# Minibinder design against a Bacillales eL8/eL30/eS12/Gadd45 domain protein

The target was a ribosomal protein eL8/eL30/eS12/Gadd45 domain-containing protein from Bacillales.

Target sequence (possibly a single domain): MSNDGKLLSLLGLCQRAGQLITGEELVLAAIRKQELSMVILAGDASSNTEKKIKDKCGYYKIPVYQTSDRFALGQAIGKETRVAIGIRSEGFAKKIAALLSQ

Starting binder sequence: EEIEILIILIRPAAESGDNELIARYLRELINEIASGDIGADERRVTRRALREIREEVKNEDLRDVFQQIIDYLDDDDD

The predicted pose of the binder on its target:
């Protein structure tokens, strides 16, 4: 299984565990409240969305990783498309970070 | 330990068809798996138990959750 496939599998489990916040506005709000351990941003995010998310994550010191695309991310969590996914769980965030650092 | 206890709780919930209780315990199980490392033997035993319990579960969404956990534990072996 590729690292991309393993990432999507982990996101699916994270959704099942109730540990995801999705949607640009909800993710931005969760960043401000410091409720997230990590943000995943779709590789095909618009320049405006990318800037907003990365700027907020930088300010609040939340790791952000840009990978995959909105369709793959959406399907991994049982939705149509998702450009921004916030991860609440520190345990899942650590496993995802380890995967992405390979 | 917490994973073994959760498996013990999931079996009767599945036998009774209590889908809300199954979902609750599966959510707790996923969080326990995410919170640390589990050894190869525990992964194998957990996978086998989940496969057996899944056979008794009729709700398709829950069957998918069982399968997602099983697949994760299998991939994490290597």
């Amino acid at each position: 299984m590729s690292n991309d496939g393993k990432l999507l599998s982990l996101l699916g489990l994270c959704q099942r565990a109730g540990q995801l916040i999705t949607g640009e506005e909800l993710v931005l709000a969760a960043i401000r409240k410091q409720e997230l351990s990590m943000v995943i941003l779709a590789g095909d995010a618009s320049s405006n969305t990318e800037k907003k998310i990365k700027d907020k994550c930088g300010y609040y010191k939340i790791p952000v990783y840009q990978t995959s695309d909105r369709f793959a991310l959406g399907q991994a969590i049982g939705k149509e498309t998702r450009v921004a996914i916030g991860i609440r769980s520190e345990g899942f965030a650590k496993k995802i970070a380890a995967l992405l650092s390979q | 330990e917490e994973i073994e206890i959760l498996i013990i709780l999931i079996r009767p919930a599945a036998e009774s068809g209590d889908n809300e209780l199954i979902a609750r315990y599966l959510r707790e199980l996923i969080n326990e798996i995410a919170s640390g490392d589990i050894g190869a033997d525990e992964r194998r035993v957990t996978r086998r138990a989940l496969r057996e319990i899944r056979e008794e579960v009729k709700n398709e969404d829950l069957r998918d959750v069982f399968q997602q956990i099983i697949d994760y534990l299998d991939d994490d072996d290597d």

All structures and binding outcomes here are predictions from modelled interfaces, and none was measured.

## Trial 1: R27K, Q68L, D71N

With R27K, Q68L and D71N, the binder was predicted to bind more weakly than the parent sequence. Binder R27, in helix 2, had rested against target A17. In helix 4, Q68 had packed against and hydrogen-bonded to target R16, while D71 had no lasting contact. Leucine cannot form that side-chain bond, but the variant could not be placed reliably, so the cause remained open.

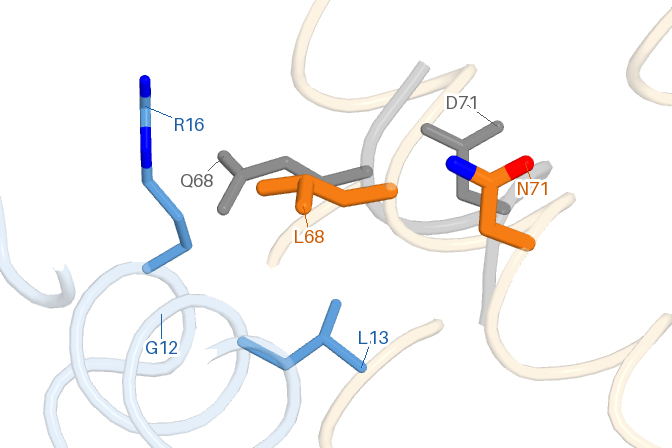
Q68L and D71N near target G12, L13 and R16, with old side chains gray, new ones orange and target residues blue. Dashes in these pictures mark polar contacts in a single prediction; the description keeps to bonds found in a majority of the models.

## Trial 2: R27K

Relative to the parent sequence, R27K alone seemed to leave predicted complex formation about unchanged. Lysine lay against target A17 as arginine had, probably because both offer a long aliphatic stem. This pointed to the helix 4 mutations as the likelier trouble in trial 1. The parent sequence was retained.

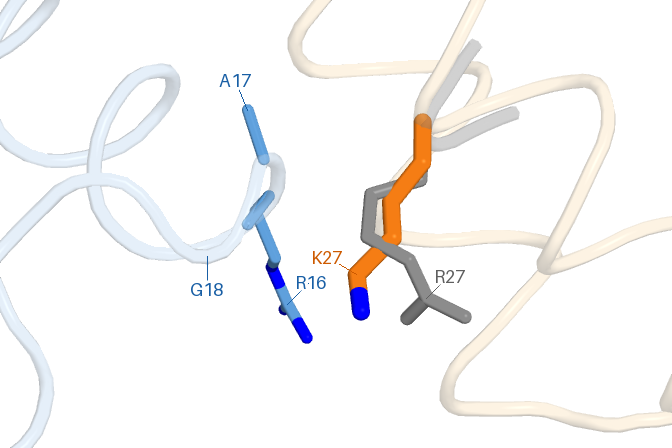
R27K beside target R16, A17 and G18.

## Trial 3: I30W, Y72L, D75E

In terms of predicted binding, I30W, Y72L and D75E together were a large step backward. Binder I30, in helix 2, had nestled against target L13, A17 and F92. In helix 4, Y72 had covered target L10 and L13, and D75 had grazed target M1. No dependable binding arrangement emerged. Tryptophan may have crowded this hydrophobic patch, or leucine may have lacked tyrosine's reach.

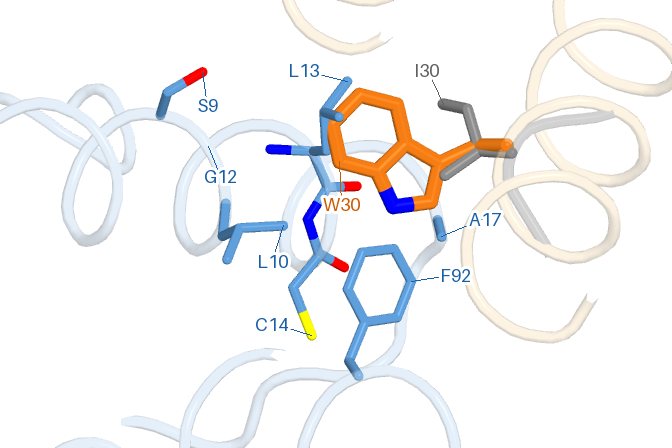
I30W, laid onto the earlier design's pose, among target S9, L10, G12, L13, C14, A17 and F92.

## Trial 4: I30F, I33A, Y72W

After I30F, I33A and Y72W, predicted affinity fell far below that of the parent sequence. Binder I33, in helix 2, had only brushed target K95, but I30 and Y72 both lay on target L13. Enlarging both could have held the helices away from the target, although the model gave no trustworthy complex to check.

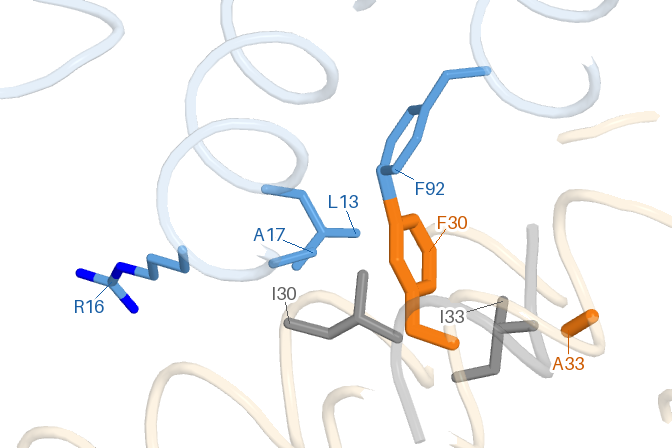
I30F and I33A with target L13, R16, A17 and F92.

## Trial 5: I30A

The binder carrying only I30A was predicted to bind much more weakly than the parent sequence, and its position on the target became uncertain. Alanine keeps just a methyl group where isoleucine had reached target L13, A17 and F92. This parent sequence apparently depended on that hydrophobic packing.

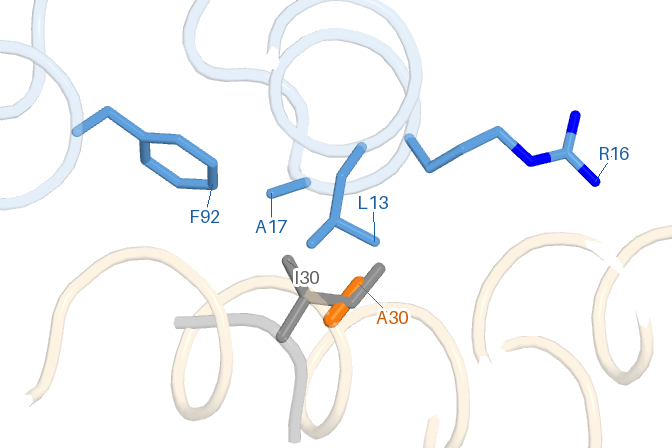
I30A facing target L13, R16, A17 and F92.

## Trial 6: R27H, I30E, G36V

Relative to the parent sequence, R27H, I30E and G36V seemed to strongly disfavor complex formation in the model, which found no convincing fit. Glutamate at binder position 30 would bring a charge to nonpolar target L13, A17 and F92, a plausible penalty. However, histidine also shortened the side chain beside target A17, and valine replaced a flexible loop glycine that had skimmed target K95.

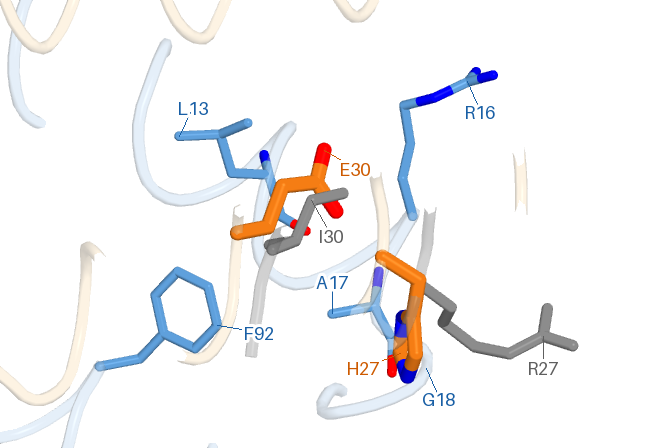
R27H and I30E near target L13, R16, A17, G18 and F92.

## Trial 7: D61A, D64N, V65K

For predicted binding, D61A, D64N and V65K were a major setback. All three helix 4 positions had faced target R16: D61 formed a salt bridge, V65 packed against it and D64 touched it lightly. The mutations removed two negative charges and added a positive one beside this arginine. Repulsion is a reasonable inference, though the variant's placement was too uncertain to confirm it.

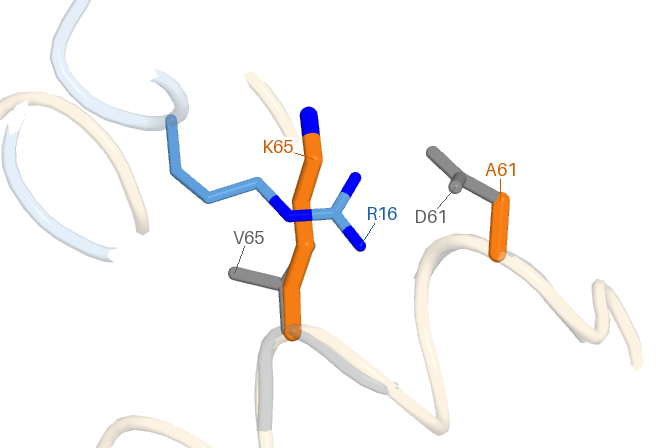
V65K and D61A, laid onto the earlier design's pose, beside target R16.

## Trial 8: I8S

With I8S, predicted affinity improved over the parent sequence. Neither isoleucine nor serine at this position in binder helix 1 kept contact with the target, so the contacts did not explain the gain. A small polar side chain might have altered how the binder's own helices settled. I8S was carried forward into the new parent sequence.

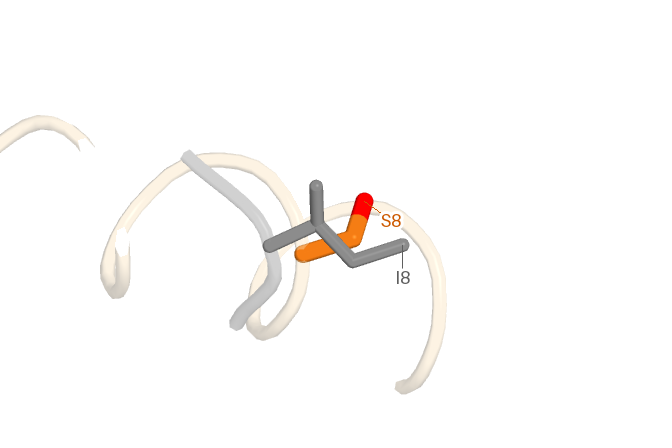
I8S, with no target residue close enough to be drawn.

## Trial 9: R27K, I30A, I33L

The binder with R27K, I30A and I33L was expected to bind far more weakly than the parent sequence, and no reliable complex was obtained. R27K had been neutral alone, and binder I33 lay only at the fringe, by target K95. Given trial 5, the likeliest cause was the loss of I30's packing on target L13, A17 and F92.

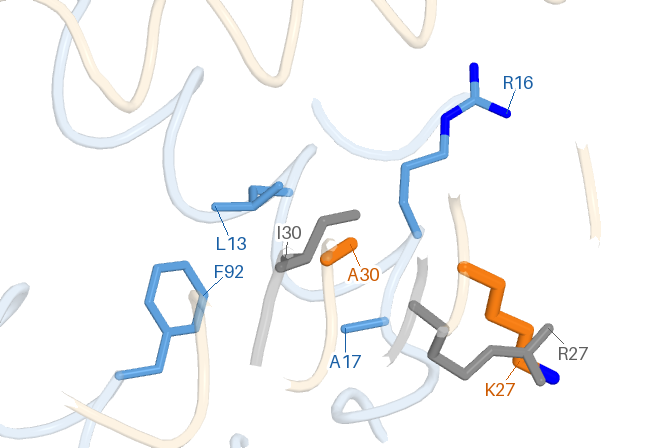
I30A and R27K near target L13, R16, A17 and F92.

## Trial 10: I33V, A34G, D64F, D78S

Relative to the parent sequence, I33V, A34G, D64F and D78S were predicted to disfavor complex formation. Binder A34, in helix 2, had packed on target F92, whereas glycine made a backbone-to-backbone hydrogen bond with it. V33 and F64 remained marginal to target K95 and R16, respectively, and S78 lost the binder tail's faint contact with target K6.

Binder N31 gained a hydrogen bond to the backbone of target A17, and Q68 gained packing on target L13, but these did not compensate. Losing alanine's methyl group and helix-stabilizing tendency may have contributed.

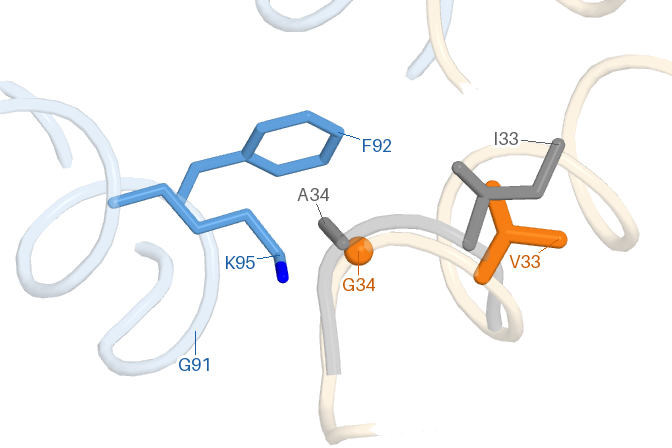
A34G and I33V beside target G91, F92 and K95.

## Trial 11: Q68L, D71N, D74E

In terms of computed binding, Q68L, D71N and D74E were a step backward from the parent sequence. Binder position 68 exchanged its hydrogen bond to target R16 for packing on target L13. Positions 71 and 74 had no stable target contact before or after. Leucine suited the nonpolar L13 chemically, but in this setting the exchange apparently did not pay.

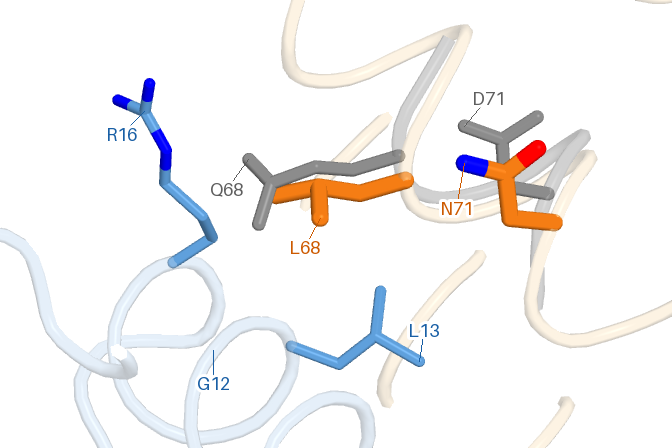
Q68L and D71N with target G12, L13 and R16.

## Trial 12: Q68Y, Y72L, D75M

Following Q68Y, Y72L and D75M, predicted affinity dropped sharply, and the model could not settle on a complex. These successive turns of binder helix 4 had hydrogen-bonded to target R16, covered target L10 and L13, and rested on target M1, respectively. A ring at 68 may have been too bulky. Y72L had also featured in the loss in trial 3, but was not tested alone.

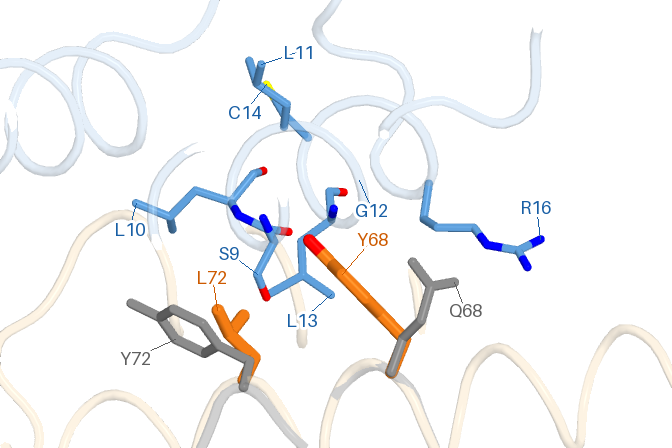
Q68Y and Y72L, laid onto the earlier design's pose, against target S9, L10, L11, G12, L13, C14 and R16.

## Trial 13: D61Y, V65Y, I69L

The binder bearing D61Y, V65Y and I69L was predicted to bind more weakly than the parent sequence. D61 had formed a salt bridge with target R16, V65 had packed on that arginine, and I69 had just reached target L13. The variant's docking was unresolved. Tyrosine can pack well against arginine, but two rings a turn apart may have crowded it.

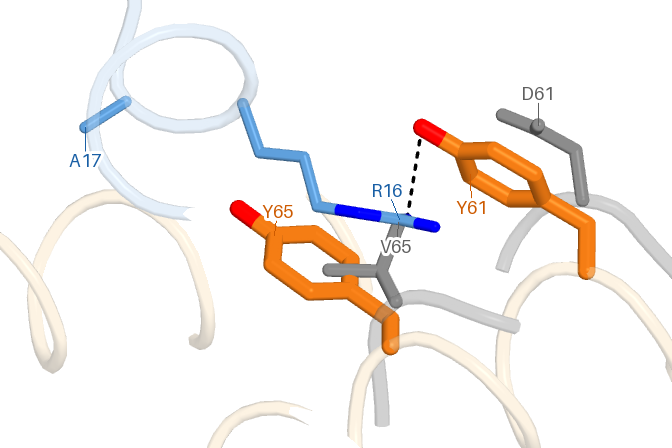
V65Y and D61Y near target R16 and A17.

## Trial 14: I30A

Relative to the parent sequence, now containing S8, I30A seemed to strongly disfavor predicted complex formation. As in trial 5, no credible arrangement remained. The helix 1 serine had evidently not relieved the binder's dependence on I30 packing against target L13, A17 and F92.

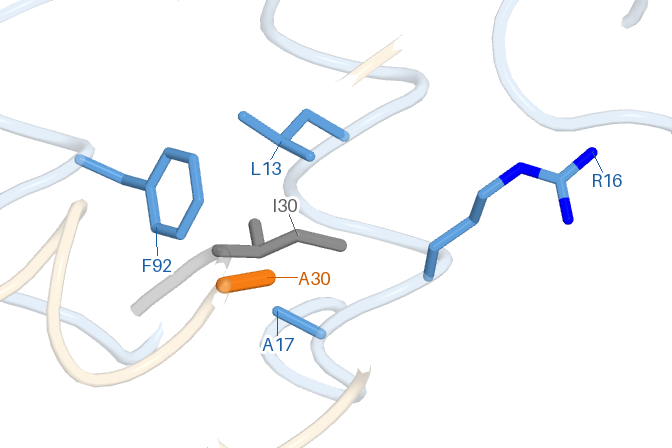
I30A beside target L13, R16, A17 and F92.

## Trial 15: S35Q, D64N, V65R, Q68A

In modelled binding, S35Q, D64N, V65R and Q68A amounted to a large loss, with no well-defined complex. Binder S35, in helix 2, had only grazed target G91. The other mutations surrounded target R16, removing a nearby acid, replacing valine's packing with a positive side chain and deleting Q68's hydrogen bond. As in trial 7, placing like charges together was a plausible cause.

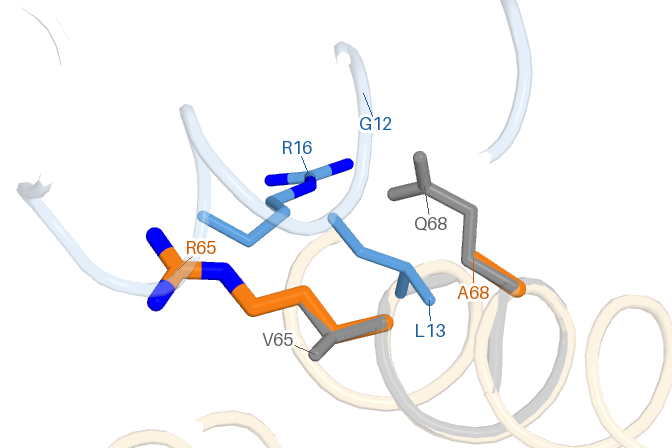
Q68A and V65R, laid onto the earlier design's pose, near target G12, L13 and R16.

## Trial 16: D61Y, V65T, Q68L, Y72M

With D61Y, V65T, Q68L and Y72M, predicted affinity rose above that of the parent sequence. Binder Y61 replaced the salt bridge to target R16 with packing and a backbone hydrogen bond. T65, similar in shape to valine, kept its packing on R16 and added a hydrogen bond. L68 gave up glutamine's bond but spread across target S9, L13 and R16, while flexible M72 maintained the contacts with target L10 and L13.

Elsewhere, binder N31 gained a hydrogen bond to the backbone of target A17. Binder D76 formed a salt bridge with target K95, which lost its hydrogen bond to the backbone of binder G36.

Q68L and D61Y had both appeared in losing combinations. Here T65 may have supplied the polar partner that R16 otherwise lost, though no mutation could be credited alone. All four were carried forward.

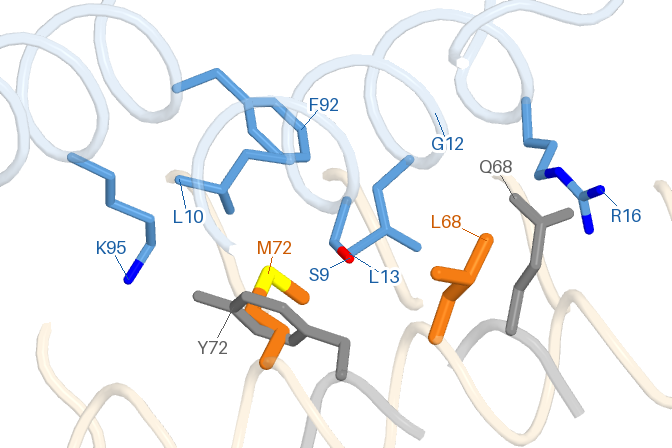
Y72M and Q68L against target S9, L10, G12, L13, R16, F92 and K95.

## Trial 17: P12G

The P12G binder was predicted to bind more weakly than the parent sequence. Neither residue at this helix 1 position held a target contact, yet the salt bridge between binder D76 and target K95 disappeared. Exchanging rigid proline for flexible glycine may have shifted the fold, but the contacts did not reveal how. P12 stayed.

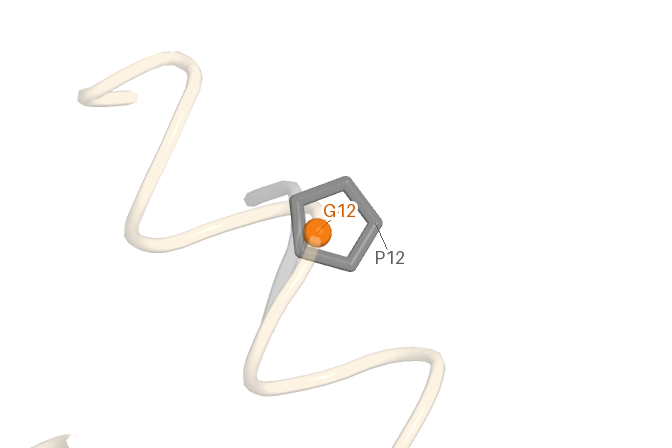
P12G, with no target residue near enough to be drawn.

## Trial 18: R27K, I30A, D75I

Relative to the parent sequence, R27K, I30A and D75I were predicted to strongly favor complex formation. Binder K27 kept the contact with target A17, while A30 retained only target L13. D75 had packed on target K6, and I75 reached both K6 and L10, offering a nonpolar surface suited to lysine's stem and to leucine. New packing appeared between binder A34 and target G91, binder I69 and target L13, and binder D71 and target M1.

Every earlier variant with I30A had fared much worse. With helix 4 remodelled, the smaller side chain may have let both helices settle closer, or I75 may have outweighed its cost. The trial could not separate these explanations, and all three mutations were kept.

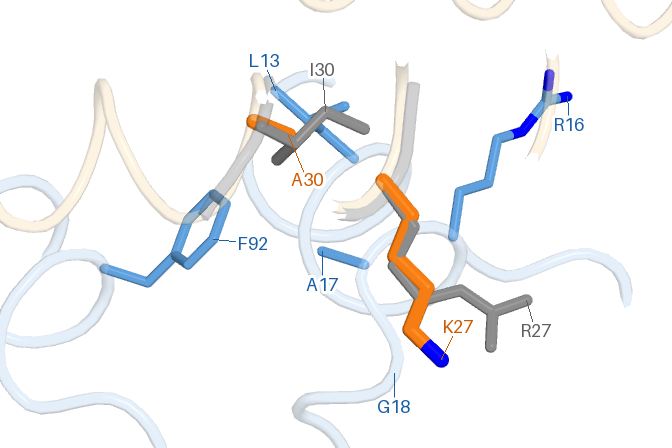
I30A and R27K with target L13, R16, A17, G18 and F92.

## The final design

Trial 18 gave the best design overall, with a confidently modelled interface and far stronger predicted binding than the start. It carried I8S, R27K, I30A, D61Y, V65T, Q68L, Y72M and D75I.

Final binder sequence: EEIEILISLIRPAAESGDNELIARYLKELANEIASGDIGADERRVTRRALREIREEVKNEYLRDTFQLIIDMLDIDDD

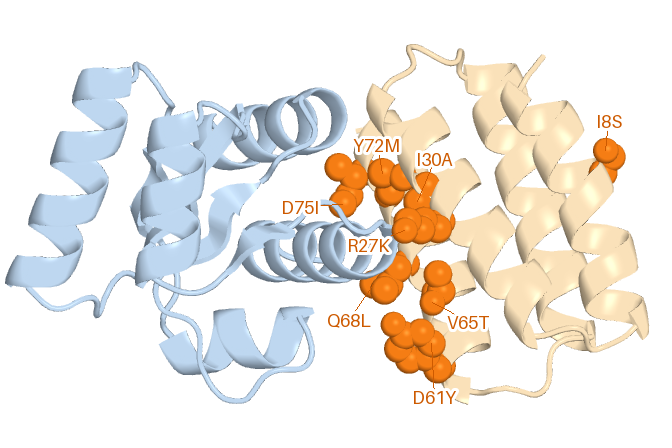
The whole final complex, with the target pale blue, the binder pale orange and side chains that differ from the start shown as orange spheres.

## What this target wants from a binder

The predictions favored nonpolar coverage of target L10, L13 and F92 by binder helices 2 and 4. Binder A30, L68, I69 and M72 converged on L13, M72 and I75 covered L10, and A34 and M72 met F92. Position 30 preferred isoleucine until alanine succeeded alongside the remodelled helix 4, K27 and I75.

Around target R16, the favored arrangement combined packing with neutral hydrogen bonding: tyrosine at binder position 61, threonine at 65 and leucine at 68. Polar contacts bordered this core. Binder N31 bonded to target A17 and Q19, binder D71 bonded to target S9, and the acidic binder residues D76 and D78 paired with target K95 and K6, respectively. Either arginine or lysine served at binder position 27.

The predictions argued against aromatic or acidic residues at binder position 30, positive or bulky ones at 65, leucine or tryptophan at 72, and glycine at 12 or 34. Except for P12G, these warnings came from combined mutations and remained tentative. The modelled gains depended on context, so a mutation that lost in one parent sequence could merit another test once other interface positions had changed.